The target, an Rrf2 family transcriptional regulator from Hyphomicrobiales: MRLTIHSDLAFRTLILLAAAGEEGVDIPKIAKTYDVSENHLRKVAQRLAQFGWVTSTRGRGGGLRLGVEPDKIFIGEVLRRMETDFALVDCLGHAPERCLITGNCGLQNIFGEALRAWFKVLDQYTLADALSRSRGLEKALQLG

The starting antibody Fv, with heavy and light chains each numbered sequentially: VH: DVQLQESGPSLVKPSQTLSLTCSVTGDSVKNGEWSWIRKFPGNRLEYMGFVDPKGETTYNPSLKSRISITRDTSKNQYYLDLNSVTTEDTATYYCANLSRGYWGQGTLVTVSA VL: DIVLTQSPATLSVTPGNSVSLSCRASQSVRSYLHWYQQKSHESPRLLIKYGHVLASGIPSRFSGSGSGTDFTLSINSVETEDFGMYFCQQRFRNSYTFGGGTKLEIK

The two are predicted to dock like this:
């Protein structure tokens, strides 16, 4: 099970901005740091800005900073907004043949319970917790 | 540039209400948490409370019966009212946005007959 | 209330030497612990956020470490402008408290 590249970049961007502080980080630098296209990063940033988690430092396209403090950015909520599919098996996802086990809700119920438990854990943590576990981030990302 | 400036009386009599104003420039009081902190003689700092972006307040439990924090978004100001003061309320009062590290200069308020 | 105990209360140091200041919480604050400097007749200044993140404009000789209950502020090669009071603050959940402070003084 993996996050999409979209969600992974969203979390990586948030962590980098949390470490950079009020001055923020230019979009070209973020894209180079994570070896992604600037266009992809701009789409992720637009989505994050929609929820108030990032904002521009000097208008659109210049740079990014956090729009709220790290302790107000909940890991579970970011995941819910950035991911569109949480299916764990083909019969729970976009697979059209999931109905071959007609009337069997037992396996779907079990994985549904696991998914709810997973979010229950993630909802206890904020970006601040992730930042505390990312020692040396400023130096590794050349933020100063 | 974000600047915070406290204003209000420097002398208040016991049993009266201490009222202070924080004027904010360079940012909106609708953004983030806006706090009042005081520093007693002897360098002890006490967090008093804050108003959040929704206009909701959270107070230090030791002050909750006497404190009110309000804001006026049209003037970009927020306020402290501390009721029924005693000489133990003598302190330097600061307005602040703690998360961003912005503090006013502080204003000394003396409570004395 | 979460009590923050800072030690030592006073620390005398010759400029150029390095020091460490301690802040201990009465219960875990995870990494929701911040450090402030306050010089005479000045407002407090944010130094370190979330245990280890250097605030904007703060010299790299300042660093923070720790999590849970034990936190350290380190100053490598103390400069004369560094003398003053140092406070830790926690903002874990709805409990916002300050430590009693450490005075950093010359000699």
């Amino acid at each position: 099970m993996r996050l999409t590249i979209h969600s992974d970049l969203a979390f990586r961007t948030l962590i980098l901005l949390a470490a950079a502080g009020e001055e923020g980080v230019d979009i070209p630098k973020i894209a180079k740091t994570y070896d992604v296209s600037e266009n992809h990063l701009r789409k992720v940033a637009q989505r994050l800005a929609q929820f108030g988690w990032v904002t521009s430092t000097r208008g659109r396209g210049g740079g990014l900073r956090l729009g709220v403090e790290p302790d107000k950015i909940f890991i579970g909520e970011v995941l819910r907004r950035m991911e569109t599919d949480f299916a764990l098996v083909d019969c729970l996802g976009h697979a059209p043949e999931r109905c071959l086990i007609t009337g069997n809700c037992g396996l779907q119920n079990i994985f549904g319970e696991a998914l709810r438990a997973w979010f229950k854990v993630l909802d206890q943590y904020t970006l601040a917790d992730a930042l505390s576990r990312s020692r040396g981030l400023e130096k590794a990302l050349q933020l100063g | 540039d974000v600047q915070l400036q406290e204003s209000g009386p420097s002398l208040v009599k016991p049993s009266q209400t201490l009222s202070l104003t924080c004027s904010v420039t360079g940012d909106s009081v609708k953004n983030g948490e806006w706090s009042w902190i005081r520093k007693f003689p002897g360098n002890r700092l006490e967090y008093m409370g804050f108003v959040d972006p929704k206009g909701e307040t959270t107070y230090n439990p030791s002050l909750k019966s006497r404190i009110s924090i309000t804001r006026d978004t049209s003037k970009n100001q927020y306020y402290l009212d501390l009721n029924s003061v005693t000489t133990e309320d003598t302190a330097t009062y600061y307005c602040a946005n703690l998360s961003r590290g912005y503090w006013g200069q502080g204003t000394l308020v003396t409570v004395s007959a | 209330d979460i009590v923050l105990t800072q030690s030592p209360a006073t620390l005398s140091v010759t400029p150029g030497n390095s020091v460490s200041l301690s802040c201990r919480a009465s219960q875990s604050v995870r990494s929701y612990l911040h450090w402030y400097q306050q010089k005479s007749h000045e407002s407090p200044r944010l130094l370190i956020k979330y245990g280890h993140v250097l605030a904007s404009g703060i010299p790299s000789r300042f660093s923070g470490s720790g999590s849970g209950t034990d936190f350290t502020l380190s100053i490598n090669s103390v400069e004369t402008e560094d003398f003053g009071m140092y406070f830790c603050q926690q903002r874990f959940r709805n409990s916002y408290t300050f430590g009693g402070g450490t005075k950093l003084e010359i000699k």

The site on the target combined loop residues 20–23 and 67–72, the strand residues Arg65 and Leu66, and a largely helical stretch from Gln124 to Glu138. Every structure and outcome here came from computation, with no binding measured. Each round mutated the incumbent, the best design so far, and was judged against it.

Round 1 changed heavy Tyr102 to Arg and light Tyr50 to Asp. Heavy Tyr102 had grazed target Glu22, while light Tyr50 had hydrogen-bonded to target Glu69 and rested against Pro70, Asp71, Ala128 and Leu131. The pair was predicted to destabilize the complex severely, and no reliable binding arrangement emerged. Replacing a broad ring with a carboxylate beside two target acids plausibly hurt, although the heavy mutation may have contributed.

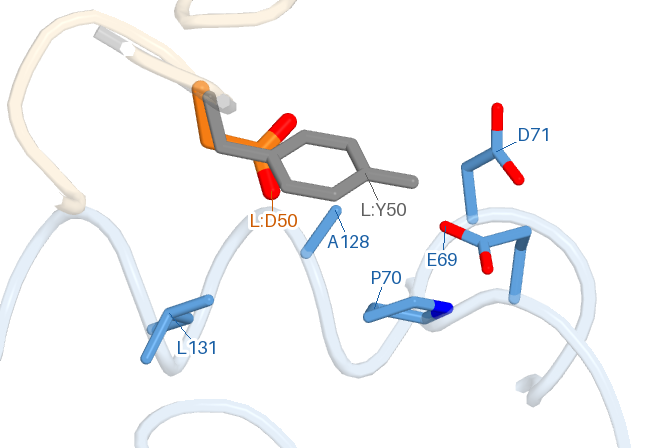
Light Tyr50 to Asp, laid onto the earlier pose near target Glu69, Asp71 and Leu131, with the old side chain gray, the new one orange and target residues blue. In every panel, a dashed line is a polar contact in that particular model; some don't hold up in repeat predictions, and the text doesn't count them.

Round 2 took light Val53, which leaned on target Leu131, to Phe. Predicted affinity decreased. The ring touched the same leucine, so the contacts did not explain the loss.

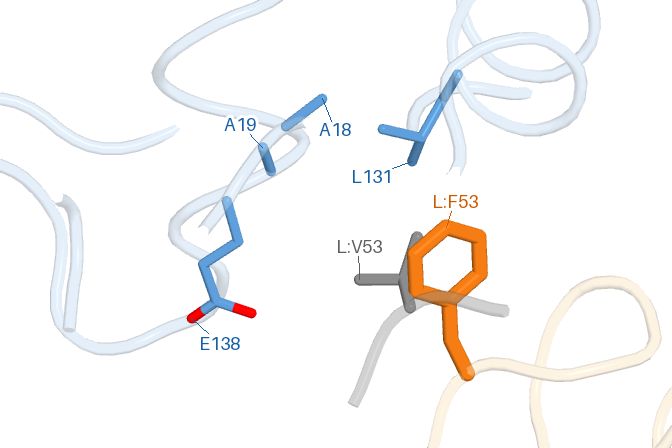
Light Val53 to Phe, with target Ala18, Ala19, Leu131 and Glu138.

Round 3 mutated light His52 to Asn, where the histidine had lain against target Ser132. The calculation favored this, and it became the incumbent. Asn52 only brushed target Ser132 and Arg135. Elsewhere, light Arg91 gained a salt bridge to target Asp71 while approaching the like-charged Lys72, and heavy Arg100 lost its bridge to target Glu22. The smaller side chain may have let the Fv settle differently.

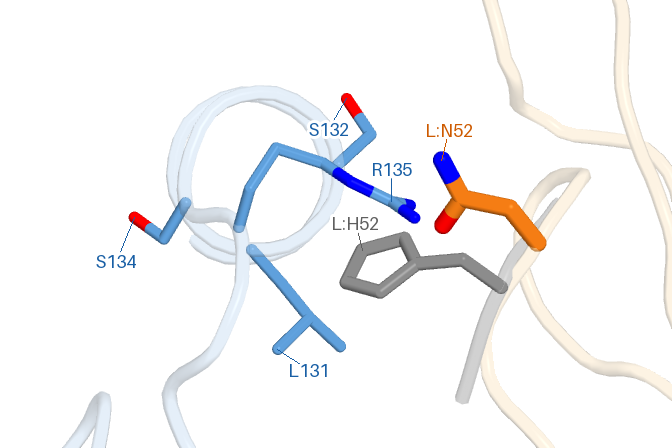
Light His52 to Asn, with target Leu131, Ser132, Ser134 and Arg135.

In round 4 the mutations were heavy Pro53 to Arg and light Val29 to Ile, at positions with no persistent target contact. Predicted affinity increased, and both were carried forward. Heavy Arg53 reached target Val68, and heavy Glu33 packed against target Lys72, while light Ile29 stayed out of contact. The added packing may have helped, but neither mutation was tested alone.

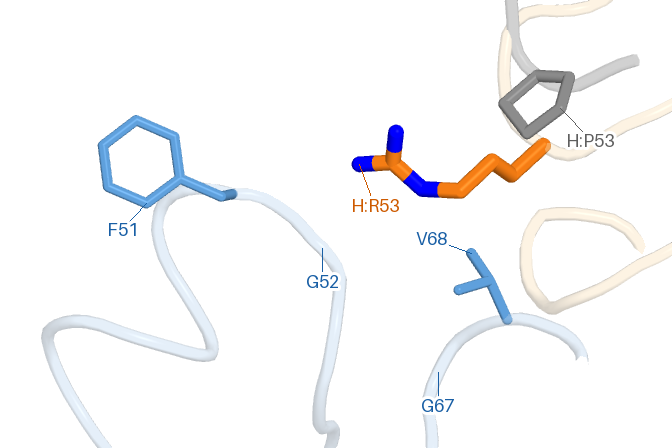
Heavy Pro53 to Arg, with target Phe51, Gly52, Gly67 and Val68.

Round 5 paired heavy Arg53 to Asn with light Asn52 to Gln. The arginine had touched target Val68, and the asparagine by now hydrogen-bonded to the backbone of target Ser132. Predicted affinity was essentially unchanged, and the incumbent stayed. Both replacements preserved those contacts, suggesting that neither depended on one exact side chain.

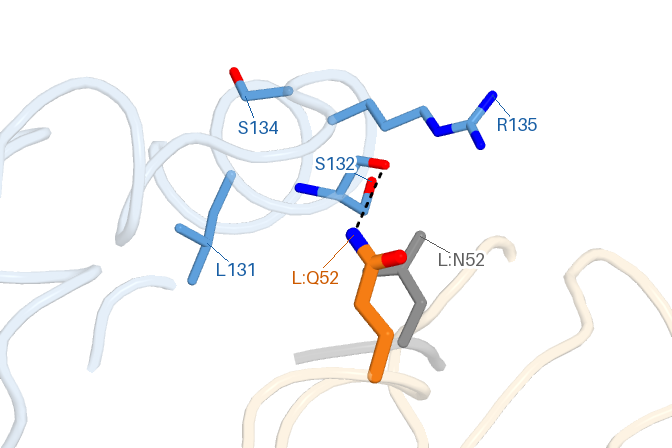
Light Asn52 to Gln, with target Leu131, Ser132, Ser134 and Arg135.

Round 6 changed light Lys49 to Tyr, at a framework position that had skimmed target Ala18 and Gly21. This was strongly disfavored by the calculation, which could not place the Fv convincingly. Such faint contacts hardly explained the result. A rigid ring may have fitted poorly, or the positive charge may have mattered near the target's acidic loops.

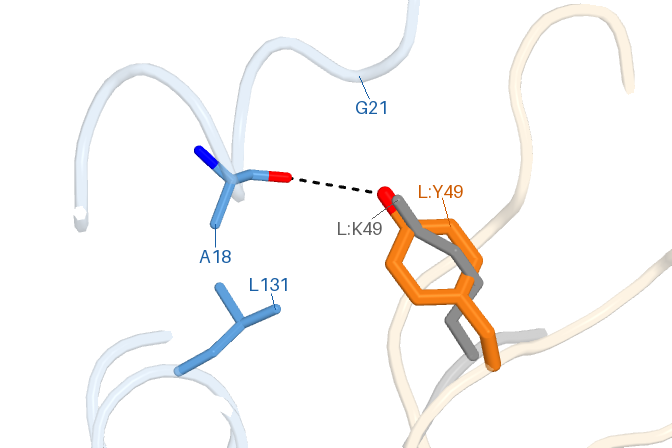
Light Lys49 to Tyr, with target Ala18, Gly21 and Leu131.

Round 7 combined heavy Asn97 to Phe with light Tyr50 to Met. The asparagine had just reached target Glu69, and the tyrosine had covered target Pro70, Asp71 and Ala128, hydrogen-bonding to the Asp71 backbone. Predicted affinity fell steeply, with no dependable model of the complex. Methionine lacks both the flat ring and the hydroxyl, though crowding by heavy Phe97 could also have been responsible.

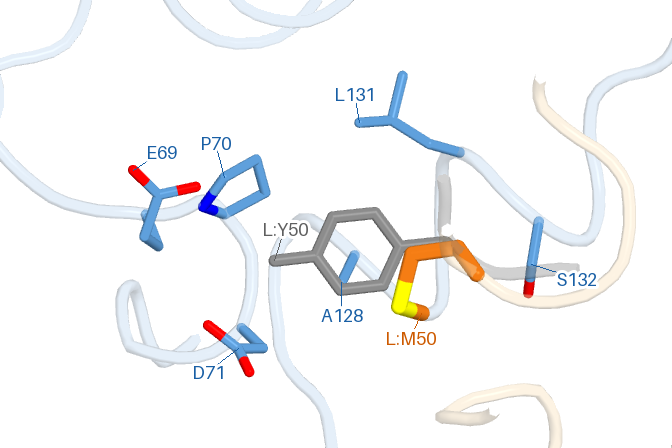
Light Tyr50 to Met, with target Glu69, Pro70, Asp71 and Ala128.

Round 8 made two light mutations, Arg30 to Ile and Tyr50 to Glu. Arg30 had formed a salt bridge with target Asp129 and a hydrogen bond to the Gln124 backbone, while Tyr50 held its place against target Pro70, Asp71 and Ala128. The calculation heavily disfavored the pair and left the binding mode unresolved. Losing a charge pair and adding an acid beside target acids were both plausible causes.

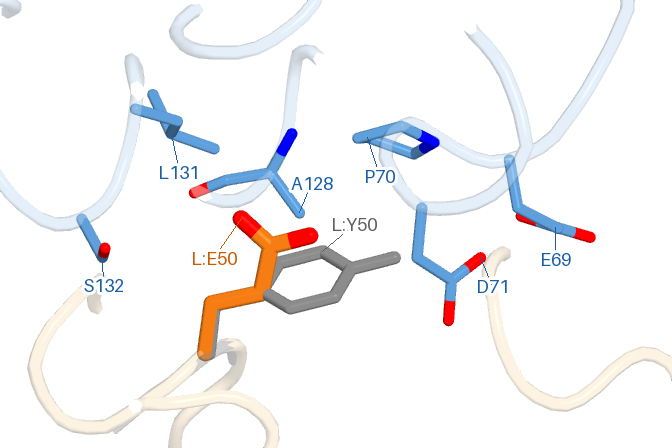
Light Tyr50 to Glu, laid onto the earlier pose near target Glu69, Pro70, Asp71 and Leu131.

Round 9 changed heavy Asp27, the salt-bridge partner of target Arg65, to Leu. This single mutation was predicted to destabilize the complex greatly. Leucine made no lasting target contact, and heavy Glu33 lost its contacts with target Glu69. New hydrogen bonds from heavy Ser99 and light Ser31 did not compensate, suggesting that the charge pair was an important anchor.

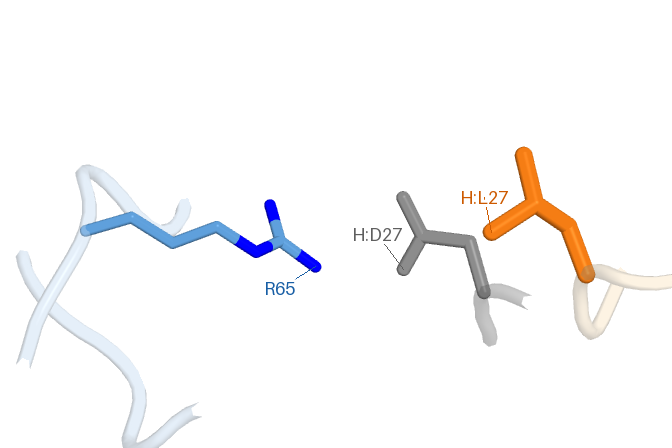
Heavy Asp27 to Leu, with target Arg65.

Round 10 brought heavy Tyr102 to Gly and light Asn52 to Leu. The tyrosine had rested on target Glu22, and the asparagine had bonded to the backbone of target Ser132. Predicted affinity decreased. Glycine lost touch with the target, and leucine, whose side chain cannot hydrogen-bond, only grazed Ser132. Either loss could have accounted for the decline.

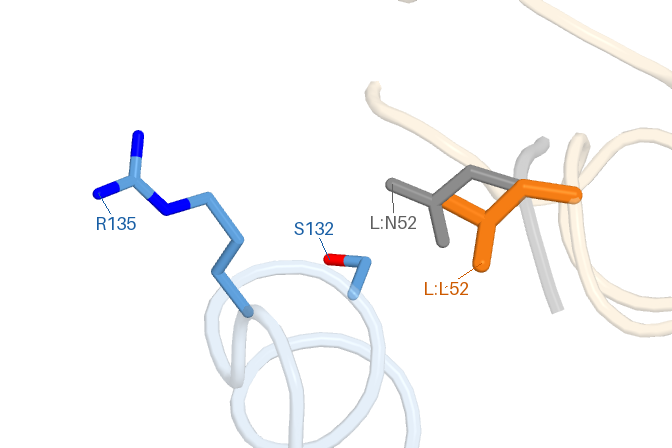
Light Asn52 to Leu, with target Ser132 and Arg135.

Round 11 tested heavy Arg100 to Lys. The arginine had hydrogen-bonded to the backbone of target Leu66, despite lying near the like-charged Arg65. The calculation disfavored the swap. Lysine touched target Glu22 and remained close to Arg65, but lost the backbone bond. Arginine's longer reach and multiple hydrogen-bond donors probably mattered beyond its charge.

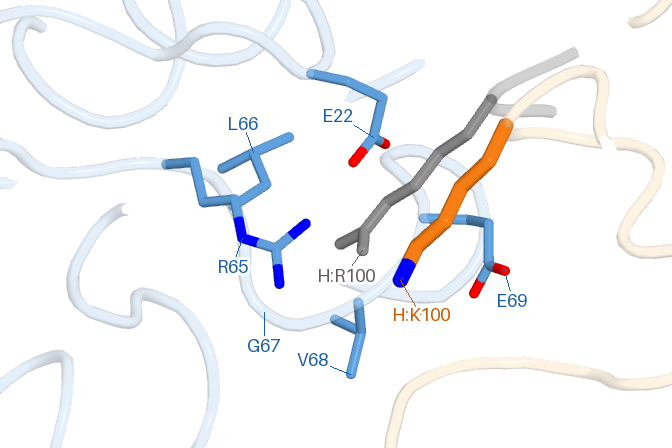
Heavy Arg100 to Lys, with target Glu22, Arg65 and Leu66.

Round 12 changed light Ser31 to Gly and light Leu54 to Arg. The serine had lightly touched target Ser132, and the leucine had no regular target partner. The pair was predicted to stabilize the complex and became the incumbent. Gly31 still brushed Ser132, while Arg54 formed a salt bridge with target Glu138. Heavy Ser99 also gained a hydrogen bond to target Glu69, and light Tyr50 reached target Leu131. The new bridge was an appealing explanation, but its effect was not isolated.

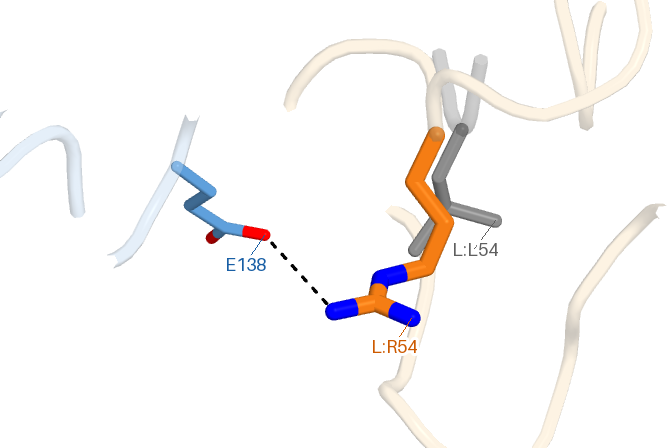
Light Leu54 to Arg, with target Glu138.

Round 13 joined heavy Arg53 to Ser with light Tyr32 to Trp. The arginine had contacted target Val68. The tyrosine had nestled against target Asp71, Ala128 and Asp129, with hydrogen bonds to Thr126 and Asp129. Predicted affinity dropped sharply, and no credible pose remained. Tryptophan is bulkier and lacks the hydroxyl, making it a likely culprit, though the serine could not be excluded.

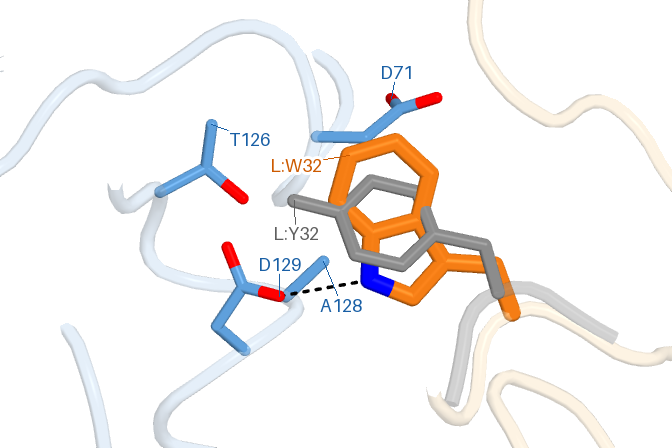
Light Tyr32 to Trp, with target Asp71, Thr126, Ala128 and Asp129.

Round 14 mutated heavy Asn31 to Ser and light Val53 to Tyr. The asparagine had skimmed target Arg65 and Gly67, and the valine still lay against target Leu131. The calculation had no real preference, so the incumbent remained. Heavy Ser31 brushed target Thr55 and Gly67. Light Tyr53 touched target Leu131 and Leu137 and hydrogen-bonded to the Leu131 and Ser134 backbones, but light Asn52 lost its hydrogen bond and light Arg54 its salt bridge. The gains and losses may have cancelled. Bulk alone therefore seemed an incomplete explanation for the earlier Phe result.

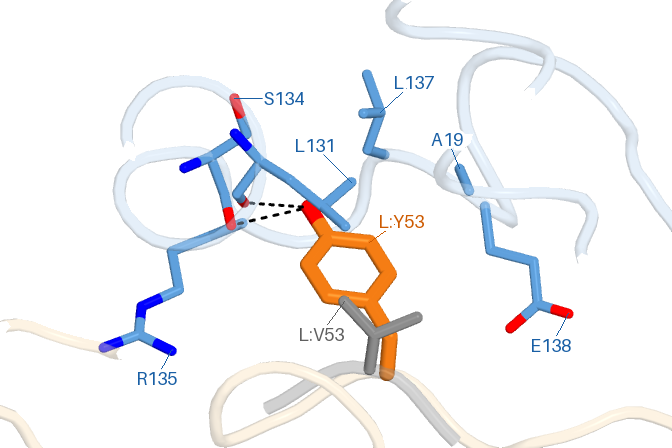
Light Val53 to Tyr, with target Leu131, Ser134, Leu137 and Glu138.

Round 15 changed heavy Ser99 to Gly and light Asn52 to Ser. These had hydrogen-bonded to target Glu69 and the target Ser132 backbone, respectively. Predicted affinity held about level, and neither mutation was kept. Heavy Gly99 bonded to Glu69 through its backbone, while light Ser52 only grazed Ser132. Heavy Arg100 regained its salt bridge to target Glu22, perhaps offsetting the weakened contacts.

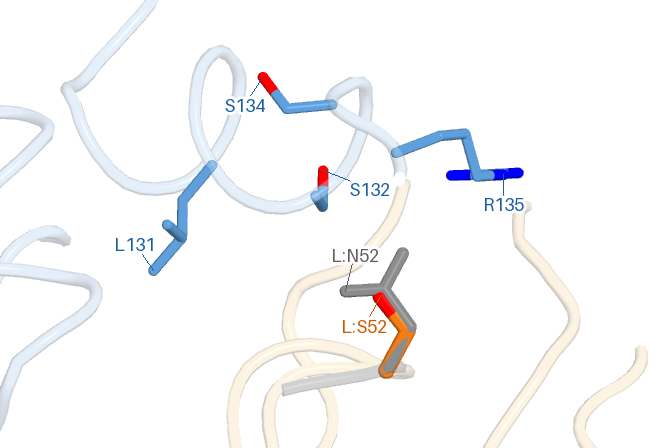
Light Asn52 to Ser, with target Leu131, Ser132, Ser134 and Arg135.

The best design came from round 12, with a confidently modelled interface and a predicted affinity far above that of the start. It carried heavy Pro53 to Arg, together with light Val29 to Ile, Ser31 to Gly, His52 to Asn and Leu54 to Arg.

Its sequence: VH: DVQLQESGPSLVKPSQTLSLTCSVTGDSVKNGEWSWIRKFPGNRLEYMGFVDRKGETTYNPSLKSRISITRDTSKNQYYLDLNSVTTEDTATYYCANLSRGYWGQGTLVTVSA VL: DIVLTQSPATLSVTPGNSVSLSCRASQSIRGYLHWYQQKSHESPRLLIKYGNVRASGIPSRFSGSGSGTDFTLSINSVETEDFGMYFCQQRFRNSYTFGGGTKLEIK

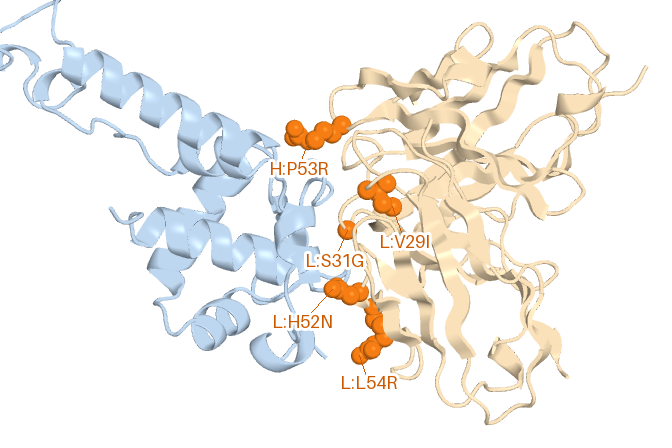
The final complex, with the target pale blue, the binder pale orange and side chains that differ from the start as orange spheres.

Overall, the predictions favored well-placed charges around two light-chain tyrosines. The clearest single-mutation evidence supported an acid at heavy 27 facing target Arg65, arginine at heavy 100 for the target Leu66 backbone, and lysine rather than tyrosine at light 49. Light Tyr32 and Tyr50 supplied rings and hydrogen bonds around target Asp71, Ala128 and Asp129. Every variant replacing either fared far worse in the calculation, although each carried a second mutation.

The favored design also paired light Arg30, Arg54 and Arg91 with target Asp129, Glu138 and Asp71, and heavy Glu33 with target Lys72. Light 52 appeared to suit a modest polar side chain such as Asn, Gln or Ser, while heavy 53 could meet target Val68 with Arg or Asn. The predictions argued against acids at light 50, Phe at light 53, and hydrophobic replacements for the charged anchors.